Interviewer: The target is an NAD(P)-binding domain-containing protein from Lactobacillaceae: MVFVSTVDHEVDNPITKNVIETVKSNKKARVIAANVLGIYDEVPGAFGQWNAEQIGPKGLATARNSDQLLAESGVKYTTLRLPWLNDRNEIKYSITTRNEIYNGVSVSRESVADFILKLINDPNLYVKESIGIADPDTQGNDRPVY

The starting antibody Fv, numbered sequentially along each chain, is: VH: QVQLQESGPGLVKPSETLSLTCTVSGFIDIYKKFHWVRQAPGKGLEWLGVIGYDERTNYNTPFTSRLTISVDTSKNQFSLKLSSVTAADTAVYYCARNTYGILYHWGQGTLVTVSS VL: EIVLTQSPDFQSVTPKEKVTITCRASQSVSNSLHWYQQKPDQSPKLLIKHASTLQSGIPSRFSGSGSGTDFTLTINSLEAEDAATYYCQQANKYPLTFGQGTKLEIK

Co-folded model of the target and the binder:
Amino acid sequence: MVFVSTVDHEVDNPITKNVIETVKSNKKARVIAANVLGIYDEVPGAFGQWNAEQIGPKGLATARNSDQLLAESGVKYTTLRLPWLNDRNEIKYSITTRNEIYNGVSVSRESVADFILKLINDPNLYVKESIGIADPDTQGNDRPVY
Amino acid sequence: QVQLQESGPGLVKPSETLSLTCTVSGFIDIYKKFHWVRQAPGKGLEWLGVIGYDERTNYNTPFTSRLTISVDTSKNQFSLKLSSVTAADTAVYYCARNTYGILYHWGQGTLVTVSS
Amino acid sequence: EIVLTQSPDFQSVTPKEKVTITCRASQSVSNSLHWYQQKPDQSPKLLIKHASTLQSGIPSRFSGSGSGTDFTLTINSLEAEDAATYYCQQANKYPLTFGQGTKLEIK
């Protein structure tokens, strides 16, 4: 399994291409790749607009292209769309697919770790999917909750 | 700027399939999503469903058994098919593009009449 | 499904009056509530986004307020061109839903 914890914001996505090449030569490795919110225009409200402004048009374009490369590569991957994380001592989250509206503005690092462990323990869970992770009780805020 | 234009037959017989096309021109963003919305004469707006260029859809619950939304990426066209139509399906049909949950860009709409 | 209920359904108004239209959601939509104007034989036009942000090119006599479940569209000093049907729309969850509409006519 390959876990990519940083979003590939570089032009032409060299990190993403190198990961794809490495996984294809390994033949059966799974990629779990972090990405930003808003790559599918899925984040509603003032928070969604603020998130897009923080990332910027170039950052969104490169993040989208990284996701496209994974989707077209044929590799076994899962994209994790992450908000601004917090250090609250809790496991509290829900997930949304790329065709659902994102539901929240923050999530704890412990919650993300819990979800990643679920993916590790079930190698077929959410393969070739893009998953947004959030604490749904944070929905309605214009900014991340720390 | 993006522009959206609906086209298709204005008259459909009961029990047949209503078929419409939305043609997208101008700036193309493959990560944006496209919606179909209808409005019966003298009535309000009713959301039918959404599709992206990845062909993934979400349909309003009453339409799940009759509605198919599809995309032809080579032509930048989004299609709507509604089977087994009745007079209740007579409406102006709009396509629209989403930005941040907002339908900023609308086509001009096309009236479809379901009549014998 | 999130139901949006507008009030009033219809109002006949005199120019230069202040008009208030309300939209109540059956559950919280936070600030993902948008207002549209639709004139006869035209597509809907965005007026207010995110409950209270005026869309570029819309006259300042239009304003919006509210969050959660209760929202208001206000037209200060109504003009004859404002005769139209007004819709609220939520984008917090699929299915996207609209209010039933409020029709304003000029006396």
């Amino acid at each position: 399994m390959v876990f990519v914890s940083t979003v590939d914001h570089e032009v032409d996505n060299p990190i993403t291409k190198n990961v794809i090449e490495t996984v294809k030569s390994n033949k059966k490795a799974r990629v779990i790749a972090a990405n930003v919110l808003g790559i599918y225009d899925e984040v509603p409200g003032a928070f969604g607009q603020w998130n897009a402004e923080q990332i910027g048009p170039k950052g969104l374009a490169t993040a989208r292209n990284s996701d496209q490369l994974l989707a077209e590569s044929g590799v076994k991957y899962t994209t994790l769309r992450l908000p601004w994380l917090n250090d609250r001592n809790e496991i509290k989250y829900s997930i949304t697919t790329r065709n659902e509206i994102y539901n929240g503005v923050s999530v704890s690092r412990e919650s993300v770790a819990d979800f990643i462990l679920k993916l590790i323990n079930d190698p077929n869970l959410y393969v070739k999917e893009s998953i947004g992770i959030a604490d749904p009780d944070t929905q309605g805020n214009d900014r991340p909750v720390y | 700027q993006v522009q959206l234009q609906e086209s298709g037959p204005g008259l459909v017989k009961p029990s047949e399939t209503l078929s419409l096309t939305c043609t997208v021109s101008g700036f193309i963003d493959i990560y944006k999503k496209f919606h179909w919305v209808r409005q019966a004469p003298g009535k309000g707006l009713e959301w039918l469903g959404v599709i992206g260029y990845d062909e993934r859809t979400n349909y309003n619950t009453p339409f799940t058994s009759r509605l198919t939304i599809s995309v032809d990426t080579s032509k930048n066209q989004f299609s709507l098919k509604l089977s087994s139509v009745t007079a209740a399906d007579t409406a102006v049909y709009y396509c629209a593009r989403n930005t941040y949950g907002i339908l900023y860009h609308w086509g001009q709409g096309t009236l479809v009449t379901v009549s014998s | 499904e999130i139901v949006l209920t507008q009030s009033p359904d219809f109002q006949s108004v005199t120019p230069k009056e202040k008009v208030t239209i309300t939209c109540r959601a059956s559950q919280s939509v936070s600030n993902s509530l948008h207002w549209y104007q639709q004139k006869p034989d035209q597509s809907p036009k965005l007026l207010i986004k995110h409950a209270s942000t005026l869309q570029s090119g819309i006259p300042s006599r239009f304003s919006g307020s509210g969050s959660g479940t209760d929202f208001t569209l206000t037209i200060n000093s109504l003009e004859a061109e404002d005769a139209a049907t007004y819709y609220c729309q939520q984008a917090n969850k699929y299915p996207l839903t609209f209010g039933q509409g409020t029709k304003l006519e000029i006396k």

Designer: Every structure and binding outcome here is computed rather than measured.

Interviewer: Heavy I30 has no steady target contact, and light N31 hydrogen-bonds to target D142. Assess whether heavy I30H with light N31H damages binding.

Designer: It doesn't; predicted binding is stable, and the starting design stays. Heavy H30 finds no steady partner either, and light H31 only grazes target G140 and D142, so that hydrogen bond seems dispensable.

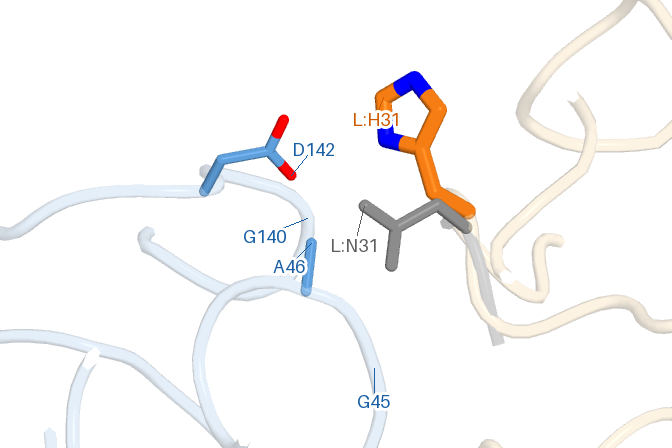
Light N31H near target G140 and D142, with the old side chain gray, the new orange and target residues blue. These views use one predicted model apiece and draw its polar contacts as dashes; the description keeps to bonds found in a majority of the models.

Interviewer: Heavy Y31 rests against target R64, and light S30 grazes target G140. Heavy Y100 lies against target G48, Q49 and A52, its backbone bonding to D41. Does heavy Y31F/Y100W with light S30D leave binding unchanged?

Designer: No, predicted binding drops sharply, with no reliable pose. Tryptophan may be too bulky beside that helix, but no mutation is isolated.

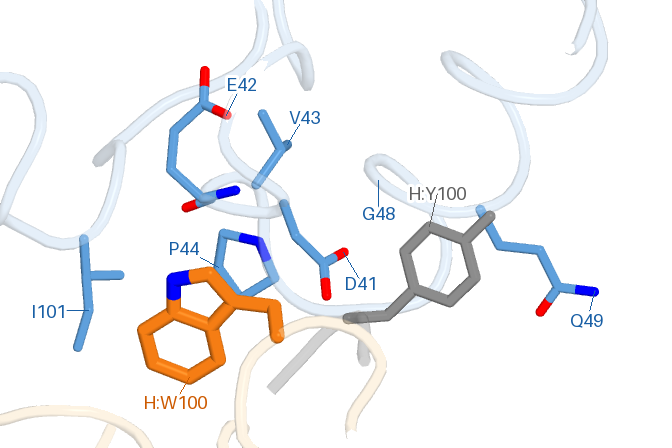
Heavy Y100W near target D41, G48 and Q49.

Interviewer: Heavy Y31 still meets target R64, and heavy N98 grazes target D41. How would heavy Y31G/N98T change the interaction?

Designer: It is predicted to strengthen it, so both carry forward. Heavy G31 lightly touches target I39, Y40, D41 and R64, and heavy T98 grazes target D41. These contacts don't explain the gain.

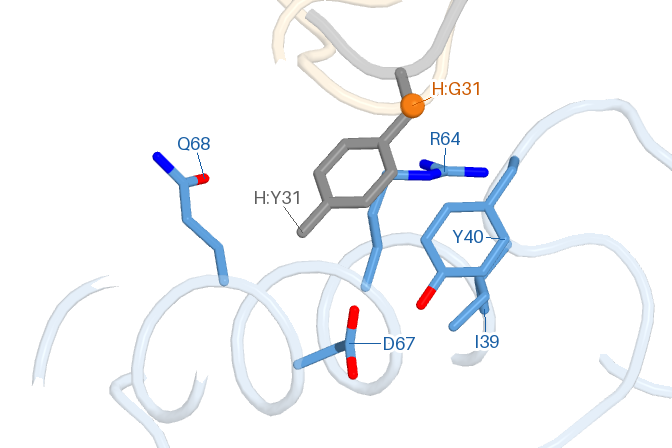
Heavy Y31G near target I39, Y40 and R64.

Interviewer: Light S32 brushes target P44 and G45. Light H50 sits against target G45 and A46 and hydrogen-bonds to Q49. How does light S32V/H50Y fare against the best design so far?

Designer: Far worse in the prediction, with no dependable pose. Larger side chains may crowd this stretch of target backbone.

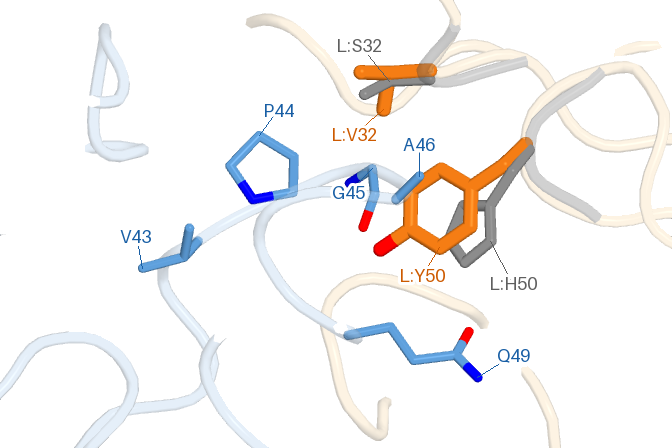
Light S32V/H50Y, overlaid on the earlier pose, near target P44, G45 and Q49.

Interviewer: Light A91 grazes target P44 and I101, and light Y94 leans on target I101. Classify binding after light A91V/Y94I as increased, decreased or unchanged.

Designer: Greatly decreased, as modelled, and the pose is uncertain. Both replacements are hydrophobic, so this patch may need a particular shape as well.

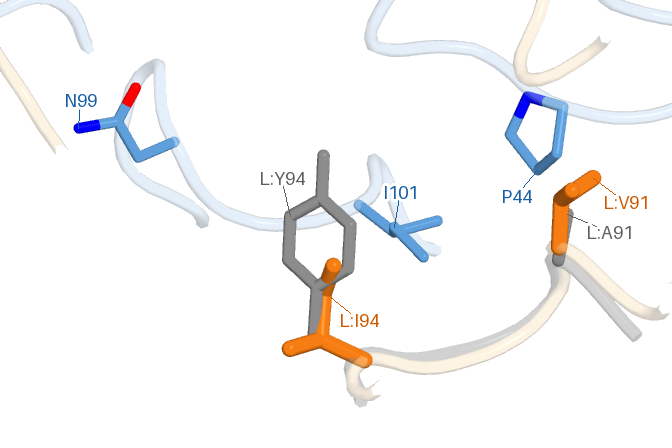
Light A91V/Y94I near target P44, N99 and I101.

Interviewer: Heavy R56 salt-bridges to target E129 but presses against the similarly positive target R98. Heavy G101 grazes target D41, and light N31 bonds to target D142. Would heavy R56Y/G101V with light N31D be affinity-maturing?

Designer: Yes, predicted affinity matures, and all three are kept. Heavy Y56 rests on target R98 and N99. Heavy V101 bonds through its backbone to target D41 and covers target E42, V43, P44 and I101. Light D31 hydrogen-bonds to target A46's backbone, while heavy Y100 loses target G48. Less repulsion and more nonpolar packing probably help.

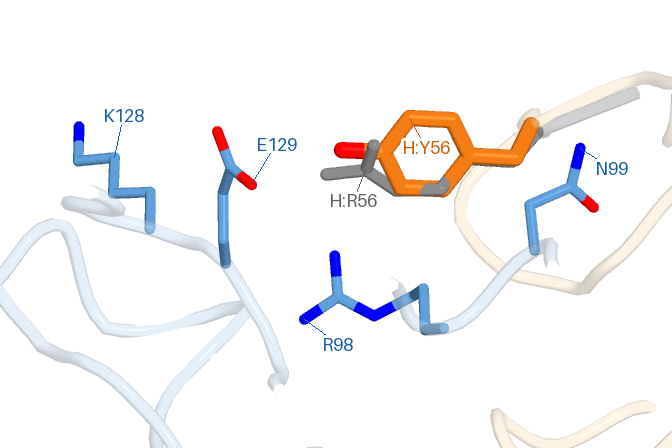
Heavy R56Y near target R98, N99 and E129.

Interviewer: Heavy V101 now covers that patch, heavy D29 has no steady contact, and light S32 brushes target P44 and G45. Assess whether heavy D29S/V101T with light S32D damages binding.

Designer: It does; predicted binding suffers badly, leaving no trustworthy pose. Burying a hydroxyl or a charge near target P44 may be costly.

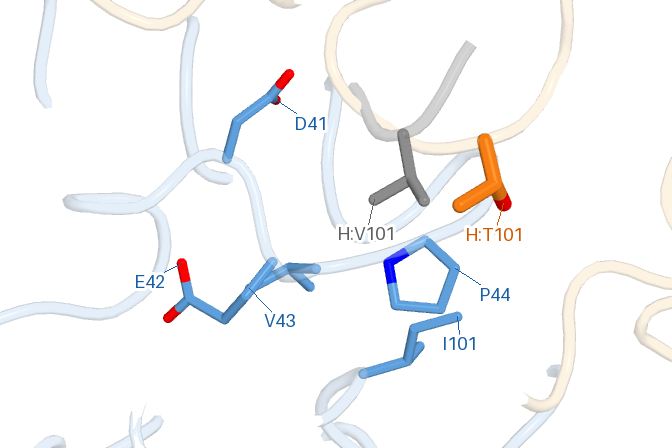
Heavy V101T near target D41, P44 and I101.

Interviewer: Heavy I30 now meets target R64 and Q68, and light S30 grazes target Q139 and G140. Does heavy I30P with light S30G leave binding unchanged?

Designer: No, predicted binding goes up, and both stay. Heavy P30 just brushes target R64, and light G30 target G140. Heavy Y100 regains target G48, light H50 bonds to target A46's backbone, and heavy V101 loses target V43. Proline restricts a backbone and glycine frees it, so the loops may settle better.

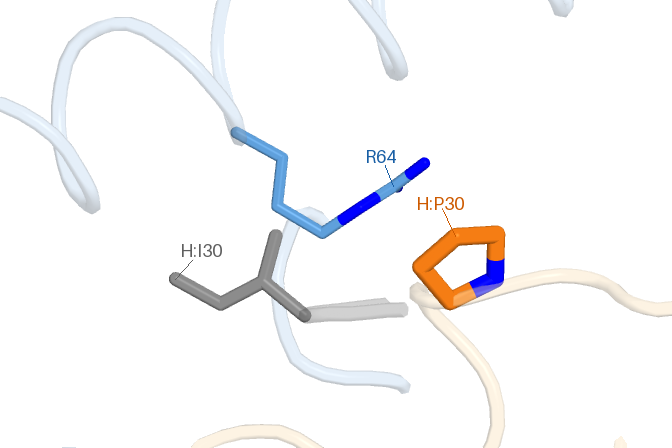
Heavy I30P near target R64, with the earlier binder overlaid on the mutant's pose.

Interviewer: Heavy T99 grazes target D41, light A91 target P44 and I101, and light K93 target I101. How would heavy T99N with light A91S/K93T change the interaction?

Designer: It is expected to weaken it greatly. Without a reliable pose, there are no contacts to explain why.

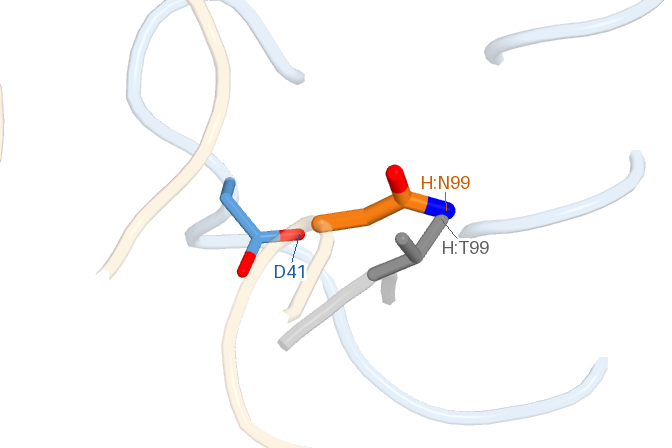
Heavy T99N, overlaid on the earlier pose, near target D41.

Interviewer: Heavy T99 grazes target D41, and light S32 now hydrogen-bonds to target G45's backbone. Briefly, how does heavy T99N with light S32A fare?

Designer: About equally in the prediction, so neither is kept. Heavy N99 still grazes target D41, light A32 brushes target P44 and G45, and light D31 gains packing against target G45. Heavy T99N looks tolerated, which casts suspicion on the previous mutant's light A91S/K93T.

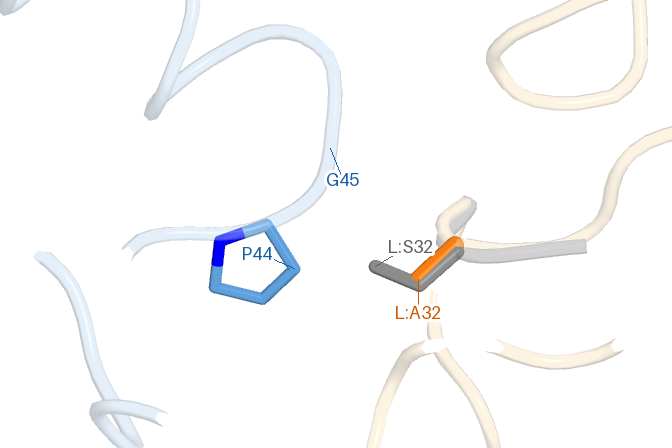
Light S32A near target P44 and G45.

Interviewer: Heavy Y56 rests on target R98 and N99. Heavy V101 bonds to target D41 and covers target E42, P44 and I101. Classify the effect of heavy Y56R/V101A.

Designer: Predicted binding is decreased. Heavy R56 recovers the salt bridge to target E129 but again puts positive charge beside target R98. Heavy A101 keeps the backbone bond yet packs only against target P44. Repulsion and lost packing could each contribute.

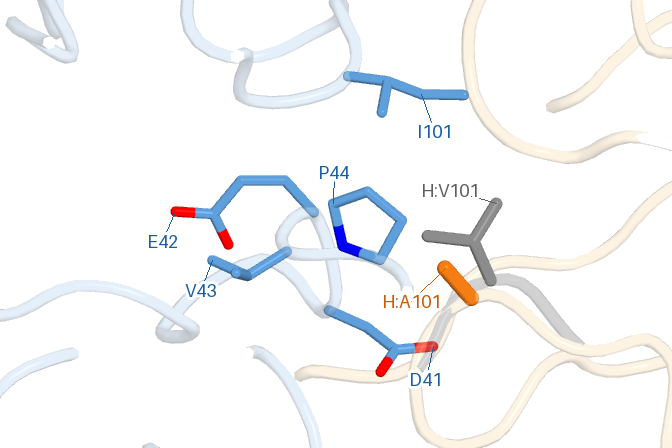
Heavy V101A near target D41, E42, P44 and I101.

Interviewer: Heavy F34 and light S52 lack steady contacts, and light S32 bonds to target G45. Would heavy F34Y with light S32A/S52T be affinity-maturing?

Designer: Yes, computed affinity matures, and all three carry forward. Heavy Y34 and light T52 make no steady contact, and light A32 brushes target P44 and G45. Light D31 gains target G45, while heavy Y56 loses target N99 and heavy Y100 loses target G48. The contacts leave this gain unexplained.

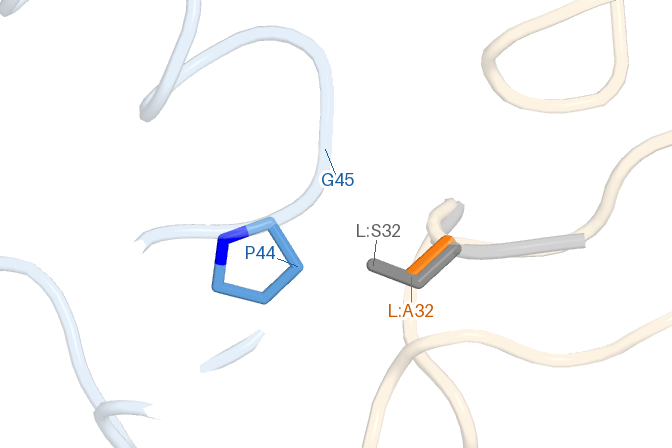
Light S32A beside target P44 and G45.

Interviewer: Heavy K32 grazes target D41. Light H50 lies against target G45 and A46 and bonds to Q49. Assess whether heavy K32Y with light H50L damages binding.

Designer: It does; modelled binding suffers. Heavy Y32 still grazes target D41. Light L50 keeps the packing but cannot form the hydrogen bond to target Q49, a plausible cause.

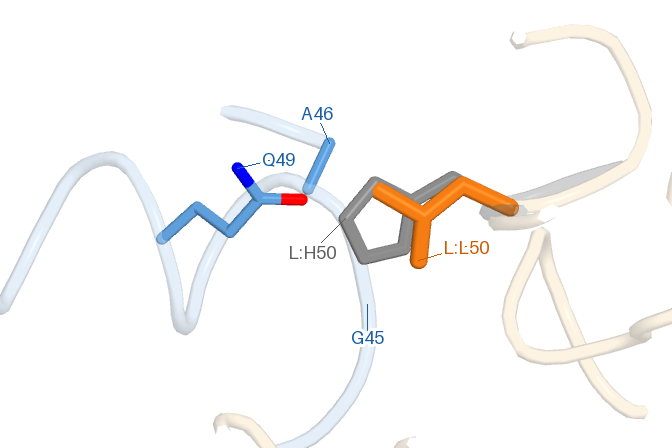
Light H50L near target G45, A46 and Q49.

Interviewer: Heavy K32 grazes target D41, heavy K33 lies along target Y40 and bonds to its backbone, and light N92 bonds to target Q139. Does heavy K32L/K33R with light N92D leave binding unchanged?

Designer: No, predicted binding falls steeply, with no credible pose. Either hydrogen bond may be disturbed, but the mutations can't be separated.

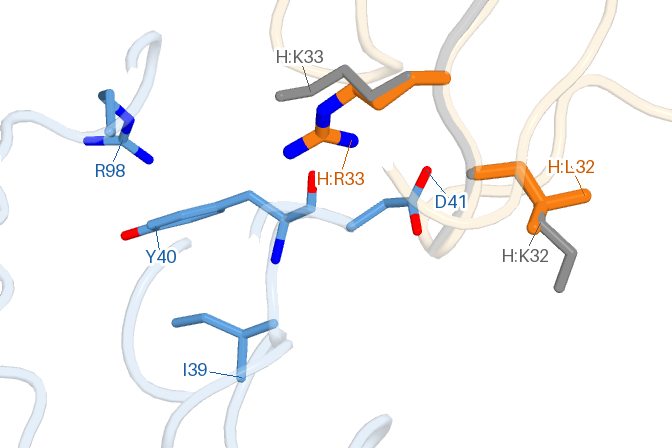
Heavy K32L/K33R, overlaid on the earlier pose, near target Y40, D41 and R98.

Interviewer: Heavy G31 brushes target D41 and R64, heavy Y56 rests on target R98, and heavy T99 grazes target D41. How would heavy G31Y/Y56R/T99E change the interaction?

Designer: It is predicted to weaken it. Heavy Y31 meets target L60, A61 and R64 and bonds to A61's backbone. However, heavy R56 contacts target R98 and N99, and heavy E99 grazes target D41, so like charges may outweigh the added contact.

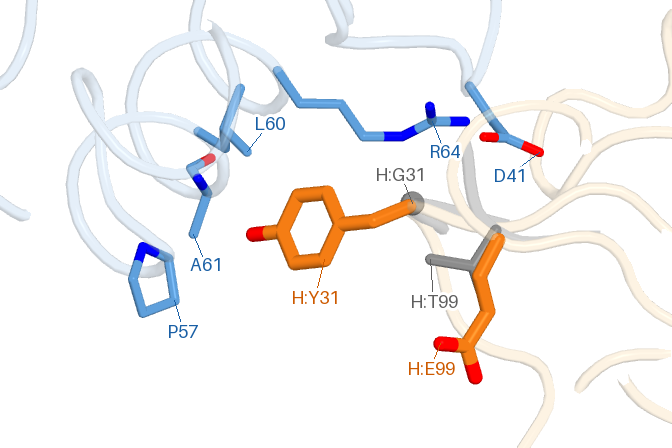
Heavy G31Y/T99E near target D41, L60, A61 and R64.

Interviewer: Heavy D54 salt-bridges to target R98, heavy N58 bonds to target N99's backbone, and heavy T98 now bonds to target D41. How does heavy D54Y/N58Y/T98N fare against the best design so far?

Designer: Worse, by prediction. All three bonds go, and heavy Y54 engages target Q68 and E72 instead. Heavy K33, T57 and V101 also lose their hydrogen bonds. New contacts, including a salt bridge from heavy K32 to target D41 and a bond from heavy K33 to target R98, apparently don't compensate.

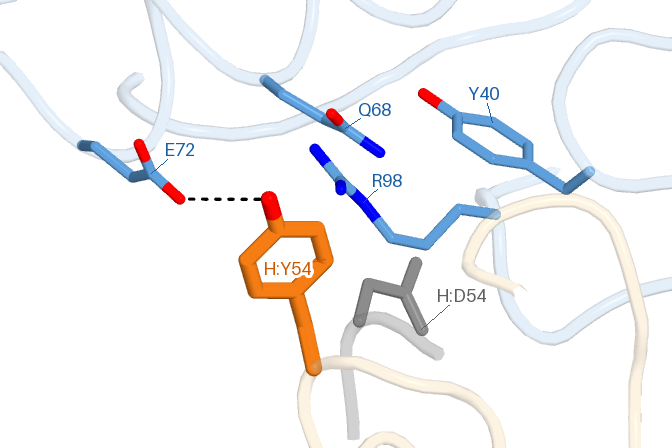
Heavy D54Y near target Q68, E72 and R98.

Interviewer: Which design is best overall?

Designer: The one carrying heavy I30P/Y31G/F34Y/R56Y/N98T/G101V and light S30G/N31D/S32A/S52T. Its interface is confidently modelled, and its predicted binding is far better than the start's: VH: QVQLQESGPGLVKPSETLSLTCTVSGFIDPGKKYHWVRQAPGKGLEWLGVIGYDEYTNYNTPFTSRLTISVDTSKNQFSLKLSSVTAADTAVYYCARTTYVILYHWGQGTLVTVSS VL: EIVLTQSPDFQSVTPKEKVTITCRASQSVGDALHWYQQKPDQSPKLLIKHATTLQSGIPSRFSGSGSGTDFTLTINSLEAEDAATYYCQQANKYPLTFGQGTKLEIK

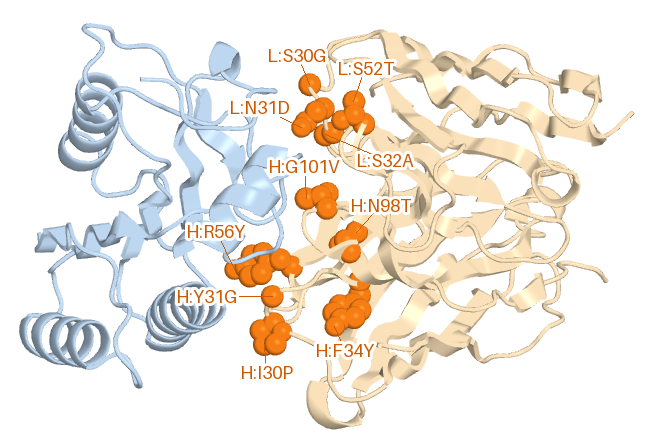
The final complex, with the target pale blue, the binder pale orange and the changed side chains as orange spheres.

Interviewer: What does this target want from a binder?

Designer: Along target Y40 to A52, the predictions favor lysine at heavy 33, a small hydrogen-bonding threonine at heavy 98, tyrosine at heavy 100 and nonpolar valine at heavy 101. Beside them, they favor polar partners at light D31 and H50 and a small residue at light 32.

Around target R98 and N99, they favor acidic heavy D54, neutral aromatic heavy Y56 and the amide of heavy N58. Light Y94 covers target I101, and light N92 bonds to target Q139.

They disfavor positive charge at heavy 56, extra bulk or charge at light 32, and replacing light H50 or A91, though each of these lessons is inferred from combined mutations.